# An antibody Fv against the ribonuclease VapC

VapC is a ribonuclease, the toxin of a widespread family of prokaryotic toxin–antitoxin systems. The site considered here spans helices and adjoining loops, where acidic side chains lie beside aromatic and aliphatic ones.

Target sequence: MKVLDANFLIDYLNGEPAVERYYEANDGDREVWIAPAPAYAEALVGVGNLPDASVDDAIGALAWTEVYAVDEAVSEEAGYVADEVGAEGPFLDGVDATVAAVGRELDSPVVSADGDLTHDETRKVVEVENYRSPDPKR

Starting Fv, heavy chain (HC) and light chain (LC): VH: QVQLQESGAGLVKPSETLSLTCGVAGGAWKIWYWSWIRQPPGKGLEWIGEIGASGSTNYNPSLKSRVTISVDTSKSQFSLKLSSVTAADTAVYYCARGSWGVKSPKNFAYWGQGTLVTVSS VL: DIQMTQSPSILSASVGDRVTITCRASQSISSWLAWYQQKPGKAPTLVIYDASKLQSGVPSRFSGTESGTEFTLTISSLQPDDFATYYCQQGYSTPWTFGQGTKLEIK

Backbone model:
């Protein structure tokens, strides 16, 4: 099971080769790909703000992911994750902290190339794999 | 490396339904869109339509009323049905994997070998 | 629909010649044009994508250029293996459309 951040979803929608390489390297057709609802929303909002792109097309293109609803417990967990990371690490914004909280709830890696999510202090709190790195797990 | 193979009946009677299946082997398949493209003998290429992992479809408007493309993920296959065929539908039918993205150019790097379907009484 | 118009329809040339094939789009398509080679009885094979990028495994004698809505495929020194039919294809908007083809024949 893999938990996707917004930038992974956006990179997929833009045809970014790093996404394909990561998907193929991780037995992608057999894997479960979790899109936390805030990350999914951020990606779709990004499409909606583009003059020549269709939100309906993006929804169809992302249908290989499973959208994960965020309840009160996960929302509270995002606050705990941000507190734990922020002691010595970066300030996680609401979407990043929520993505990390879903990763921790599901005991599953967060897939991200974001500097805050891939930070060493964040990696102490949740497993992170960088899809743009030659070694995603480092 | 992805490989595509068309199969189905090579002869179809006028007014009946043309039915083809494309088997997909090798490489990832669920994140892509999969196309049917046809070529009448001695003529050019016509894109028929495409299907994605969700079953989401886009059809050529010239054929939309007669075309159904479907996917069976458990068999790694996608299929074409073209209803109410005439002699004008005689062509080599190809399946192909298209590049994909919302704001990304479409091209076709992977093709099946093609199968001739003849519409004749 | 975006119309793709190729010229010439038939081109006769000799081994070693430099040849050019032109494709014109009915509207702006950015650089989102592909070129395909097709030999008799075979599926098309991708030669050029994004107007000018060479597909993996394609010889460097093939090149693509663009100017406005006009796109050109060039073969710098024609080889026996290059005699085929060539198609352009726009990847800008559905329906994905092809040019009518250019048959490159031995002179």
């Amino acid at each position: 099971m893999k938990v996707l951040d917004a930038n992974f979803l956006i990179d997929y929608l833009n045809g970014e080769p790093a996404v394909e390489r990561y998907y193929e390297a991780n037995d992608g057709d057999r894997e479960v790909w979790i899109a936390p609802a805030p990350a999914y929303a951020e990606a779709l909002v990004g499409v909606g703000n583009l003059p020549d792109a269709s939100v309906d097309d993006a929804i169809g293109a992302l249908a290989w992911t499973e959208v994960y609803a965020v309840d009160e417990a996960v929302s509270e967990e995002a606050g705990y994750v941000a507190d734990e990371v922020g002691a010595e690490g970066p300030f996680l914004d609401g979407v990043d902290a929520t993505v990390a909280a879903v990763g921790r709830e599901l005991d599953s890696p967060v897939v991200s190339a974001d500097g805050d999510l891939t930070h060493d202090e964040t990696r102490k709190v949740v497993e992170v794999e960088n899809y743009r790195s030659p070694d995603p797990k480092r | 490396q992805v490989q595509l193979q068309e199969s189905g009946a090579g002869l179809v009677k006028p007014s009946e339904t043309l039915s083809l299946t494309c088997g997909v082997a090798g490489g990832a398949w669920k994140i892509w869109y999969w196309s049917w493209i046809r070529q009448p003998p001695g003529k050019g290429l016509e894109w028929i339509g495409e299907i994605g992992a969700s079953g989401s479809t886009n059809y050529n408007p010239s054929l939309k009323s007669r075309v159904t493309i479907s996917v069976d993920t458990s068999k790694s296959q996608f299929s074409l049905k073209l209803s109410s065929v005439t002699a004008a539908d005689t062509a080599v039918y190809y399946c192909a994997r298209g590049s994909w993205g919302v704001k990304s150019p479409k091209n076709f790097a992977y093709w099946g070998q093609g199968t001739l379907v003849t519409v004749s009484s | 629909d975006i119309q793709m118009t190729q010229s010439p329809s038939i081109l006769s040339a000799s081994v070693g010649d430099r040849v050019t094939i032109t494709c014109r789009a009915s509207q702006s398509i950015s650089s989102w044009l592909a070129w395909y080679q097709q030999k008799p009885g075979k599926a098309p094979t991708l030669v050029i994508y994004d107007a000018s990028k060479l597909q993996s495994g394609v010889p460097s004698r093939f090149s693509g250029t663009e100017s406005g809505t006009e796109f050109t495929l060039t073969i710098s020194s024609l080889q026996p293996d290059d005699f085929a039919t060539y198609y352009c294809q726009q990847g800008y908007s559905t329906p994905w459309t092809f040019g009518q083809g250019t048959k490159l024949e031995i002179k």

Residues are numbered sequentially along each chain, without an antibody scheme. At the start, HC loop CDR-H1 meets target residues including Y12, Y23, E24 and D29, while CDR-H3 lies against target Y12 and L13 and forms a salt bridge from HC R97 to target E20. All structures are predicted, and the binding outcomes are computed from them rather than measured. Each design is compared with its parent, the best design so far.

## HC K30V

With K30V in place, the binder is predicted to fall far short of the parent. This CDR-H1 lysine rests against target D29 and shares hydrogen bonds with it through both backbones. The valine variant cannot be placed reliably, so disruption of that arrangement is only an inference.

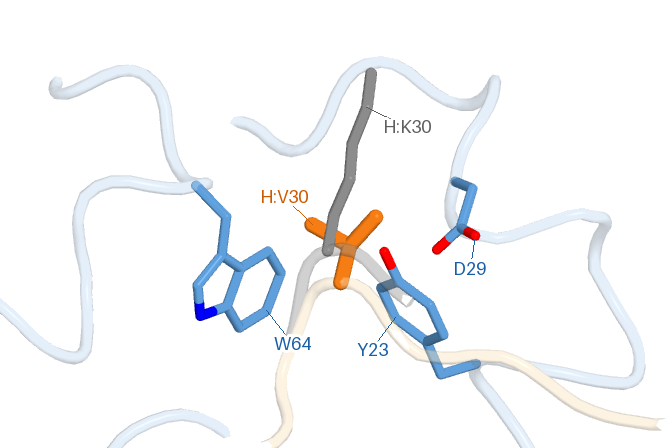
HC K30V, with the old side chain in gray, the new one in orange, and target Y23, D29 and W64 in blue. In every panel, a dashed line is a polar contact in that particular model; the text counts only contacts that most of the models share.

## HC A28L

Compared with the parent, the binder carrying A28L shows a large loss of predicted affinity. The CDR-H1 alanine sits against target Y23 and E24, its backbone hydrogen-bonded to the latter. Leucine may be too large for this spot, though no dependable model shows how it sits.

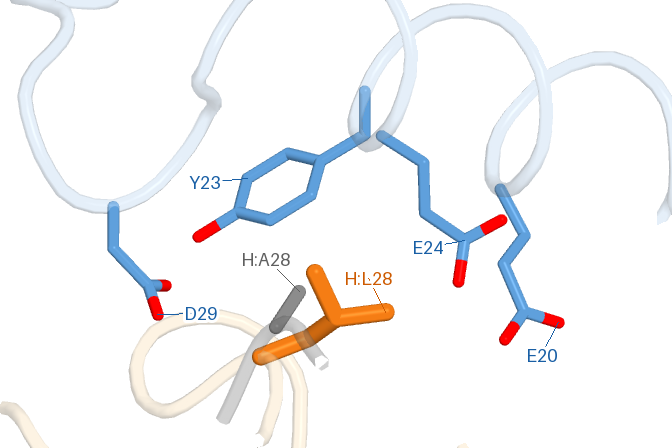
HC A28L beside target E20, Y23, E24 and D29.

## HC G27H/I31Y/Y33V

The sequence containing G27H/I31Y/Y33V is expected to bind far more loosely. In the parent's CDR-H1, G27 grazes target E24 and D29, I31 nestles among target Y12, Y23 and W64, and Y33 covers target A61. The variant's binding mode is uncertain, and no single mutation can be blamed.

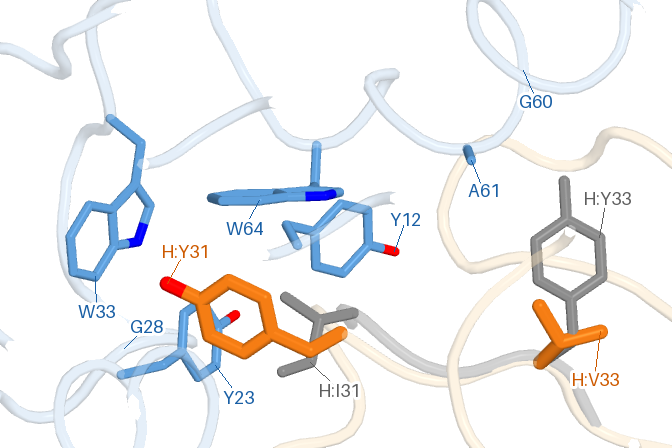
HC I31Y/Y33V laid onto the parent's pose, near target Y12, Y23, A61 and W64.

## HC W32Y

As a result of W32Y, predicted affinity rises, and this design becomes the parent. The CDR-H1 tryptophan simply leans on target E20. Tyrosine keeps that contact and hydrogen-bonds to both target E20 and E24, while HC I31 also gains contact with E20. A hydroxyl on a ring appears well suited to these carboxylates, one helical turn apart.

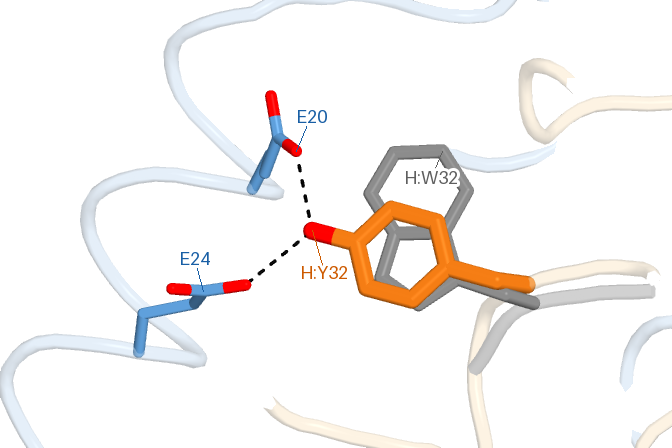
HC W32Y beside target E20 and E24.

## HC G101Y

With G101Y in place, the binder is predicted to underperform the parent. The CDR-H3 glycine only brushes the target, whereas tyrosine presses against target L13, A58 and A61. However, HC V102 and K103 lose their backbone hydrogen bonds to target L13, and V102 no longer packs against it. The ring probably displaces the loop at a cost that its own contacts cannot repay.

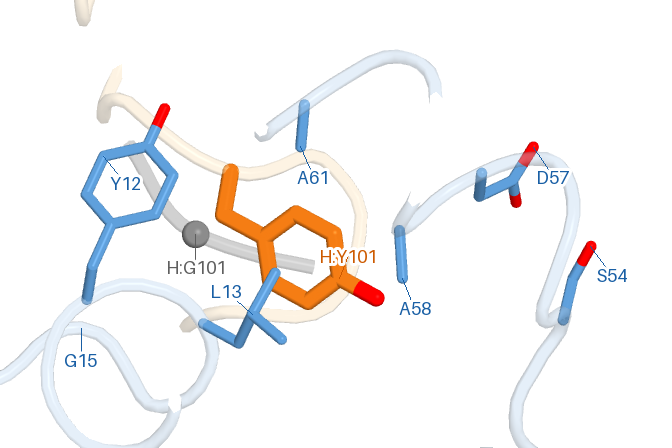
HC G101Y among target Y12, L13, G15, A58 and A61.

## HC S104W

Relative to the parent, the binder carrying S104W shows a loss of computed affinity. The CDR-H3 serine skims target L13, N14 and G15, and tryptophan settles against N14. These contacts do not explain the loss.

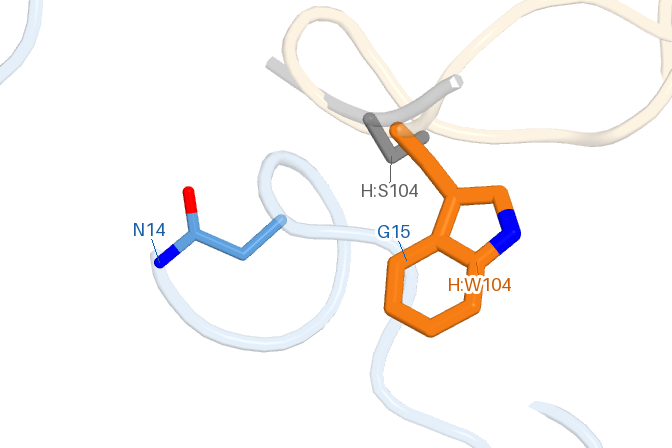
HC S104W beside target N14 and G15.

## HC Y32Q

The sequence containing Y32Q is predicted to bind much more loosely. Glutamine retains the hydrogen bond to target E20 but gives up the ring's packing there and the bond to target E24. HC W100 also loses contact with target P17. Polarity alone thus seems insufficient without tyrosine's reach and flat surface.

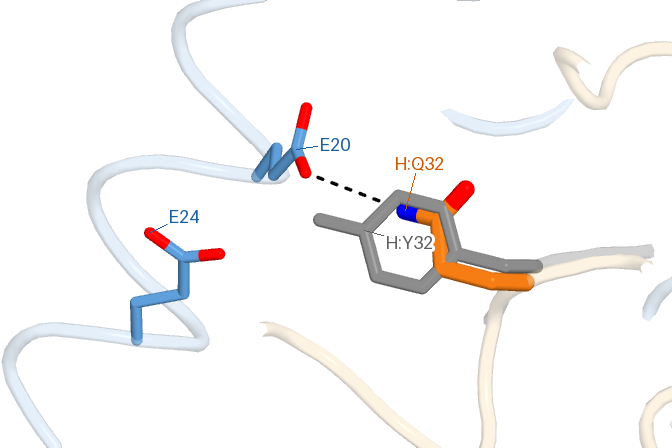
HC Y32Q beside target E20 and E24.

## HC W100F

As a result of W100F, the binder gains modelled affinity, and the mutation is carried forward. In the parent, this CDR-H3 tryptophan lies on target Y12, G15, P17 and E20. Phenylalanine trades P17 for target E16 and keeps the rest, while HC I31 loses its contact with E20. The smaller ring may fit this junction of loop and helix better, although the contacts alone do not establish why.

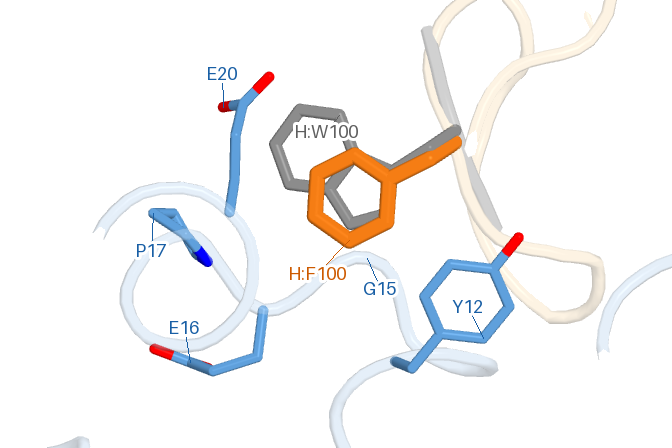
HC W100F among target Y12, G15, E16, P17 and E20.

## HC G27Y

With G27Y in place, the binder is expected to perform far worse than the parent. Glycine makes only glancing contact with target D29, and tyrosine does little more with target D27 and D29. The contacts offer no explanation, but CDR-H1 may need glycine's backbone freedom.

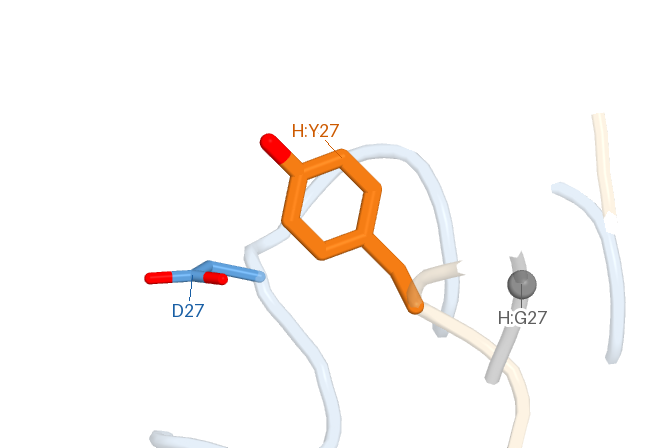
HC G27Y beside target D27.

## HC K103L

In comparison to the parent, the binder carrying K103L shows a gain in predicted affinity and takes its place. The backbone hydrogen bond from this CDR-H3 position to target L13 persists, while packing shifts from target N14 to L13. Pairing two leucines plausibly buries more nonpolar surface.

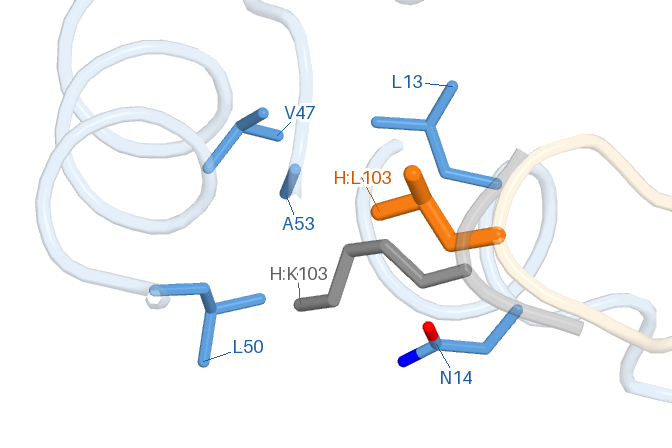
HC K103L near target L13, N14, V47, L50 and A53.

## HC W29M/S104F

The sequence containing W29M/S104F is predicted to bind about as tightly as the parent, which is retained. In CDR-H1, methionine preserves tryptophan's backbone hydrogen bond to target D29. In CDR-H3, phenylalanine rests on target N14, which serine only grazes. The mutations may each be neutral, or their effects may cancel.

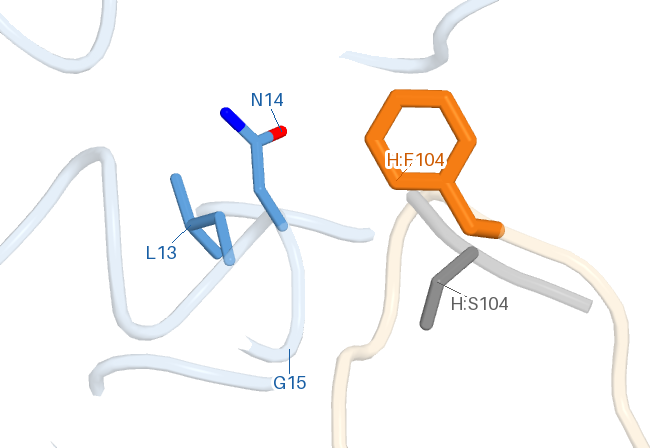
HC S104F beside target L13, N14 and G15.

## HC I31F

As a result of I31F, computed affinity falls. Phenylalanine keeps isoleucine's backbone hydrogen bond to target Y12 and its packing against target Y12, Y23 and W64, and also reaches target V19 and E20. The broader contact does not account for the decline, though a rigid ring may fit this aromatic cluster less comfortably.

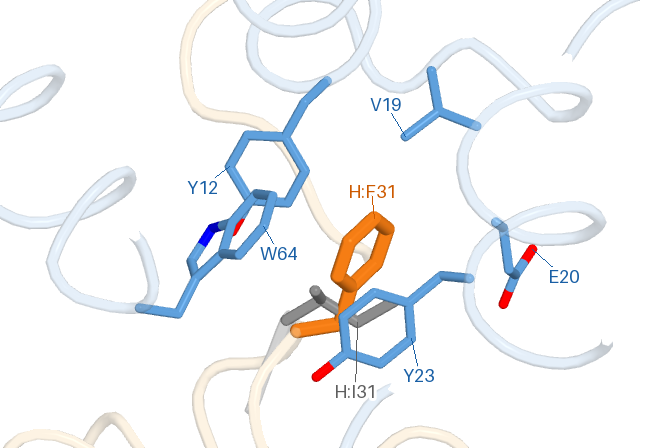
HC I31F among target Y12, V19, E20, Y23 and W64.

## HC L103F/S104N

With L103F/S104N in place, the binder is predicted to outperform the parent, and both mutations are carried forward. HC F103 keeps leucine's backbone bond and packing with target L13 and extends to target V47, A53, D57 and A58, a mostly nonpolar patch. HC N104 lies against target N14 more fully than serine does. Either mutation, or both, could supply the gain.

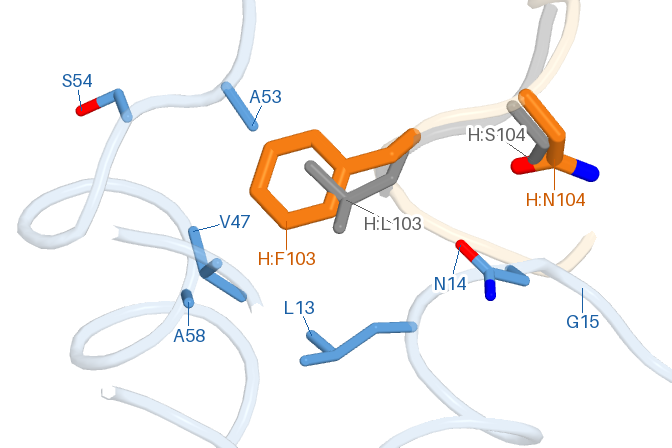
HC L103F/S104N near target L13, N14, V47, A53 and A58.

## HC W29M/G52Q/F103L

Compared with the parent, the binder carrying W29M/G52Q/F103L shows a gain in modelled affinity, and all three mutations are kept. HC M29 maintains the backbone bond to target D29. In CDR-H2, where glycine has no steady contact, Q52 hydrogen-bonds to the backbone of target G60. HC L103 still holds target L13 but exchanges phenylalanine's wider patch for target N14 and L50.

Elsewhere, HC A28 gains a backbone hydrogen bond to target E24, HC V102 moves from target A61 to D57 and A58, and HC F100 loses a contact with target V19. With so much changing together, the result does not rank leucine against phenylalanine at HC 103.

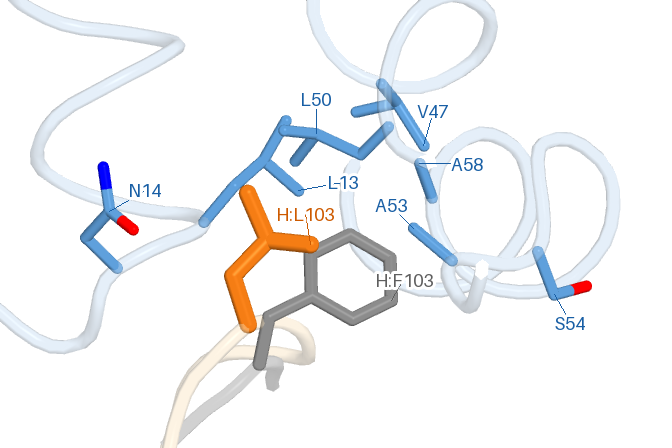
HC F103L near target L13, N14, V47, L50, A53 and A58.

## The resulting Fv

This last design ranks highest and is predicted to bind far better than the start. It carries HC W29M/W32Y/G52Q/W100F/K103L/S104N, with the LC unchanged.

Final sequence: VH: QVQLQESGAGLVKPSETLSLTCGVAGGAMKIYYWSWIRQPPGKGLEWIGEIQASGSTNYNPSLKSRVTISVDTSKSQFSLKLSSVTAADTAVYYCARGSFGVLNPKNFAYWGQGTLVTVSS VL: DIQMTQSPSILSASVGDRVTITCRASQSISSWLAWYQQKPGKAPTLVIYDASKLQSGVPSRFSGTESGTEFTLTISSLQPDDFATYYCQQGYSTPWTFGQGTKLEIK

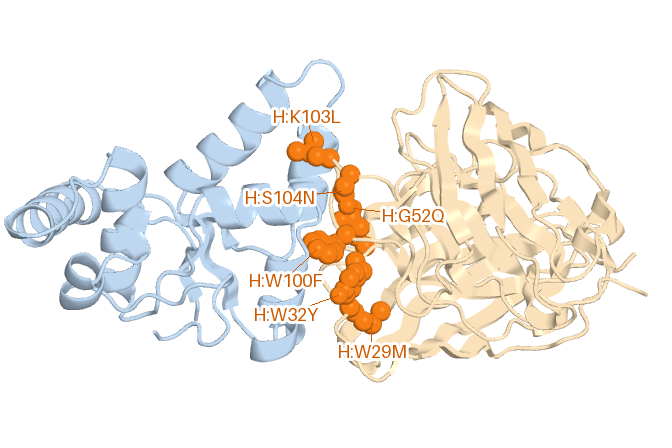
The whole final complex, with the target in pale blue, the binder in pale orange, and side chains that differ from the start as orange spheres.

## What VapC asks of a binder

The predictions favor an interface carried by HC CDR-H1 and CDR-H3. In CDR-H1, they favor small residues at 27 and 28, lysine at 30 against target D29, isoleucine at 31 in the target's aromatic cluster, and tyrosine at 32 bridging target E20 and E24. HC 29 binds through its backbone and appears to accept methionine or tryptophan.

In CDR-H3, they favor phenylalanine over tryptophan at 100, glycine at 101 and a hydrophobic side chain at 103, with the backbones of HC 102 and 103 bonded to target L13. The best design also retains the salt bridge from HC R97 to target E20. Its amide side chains, HC Q52 and N104, are supported only in combination with other mutations.

The predictions disfavor added bulk at HC 27, 28, 31 and 101, valine at 30, glutamine at 32 and tryptophan at 104. On this surface, a side chain that touches more of the target does not reliably improve predicted binding, particularly when backbone hydrogen bonds are lost in exchange.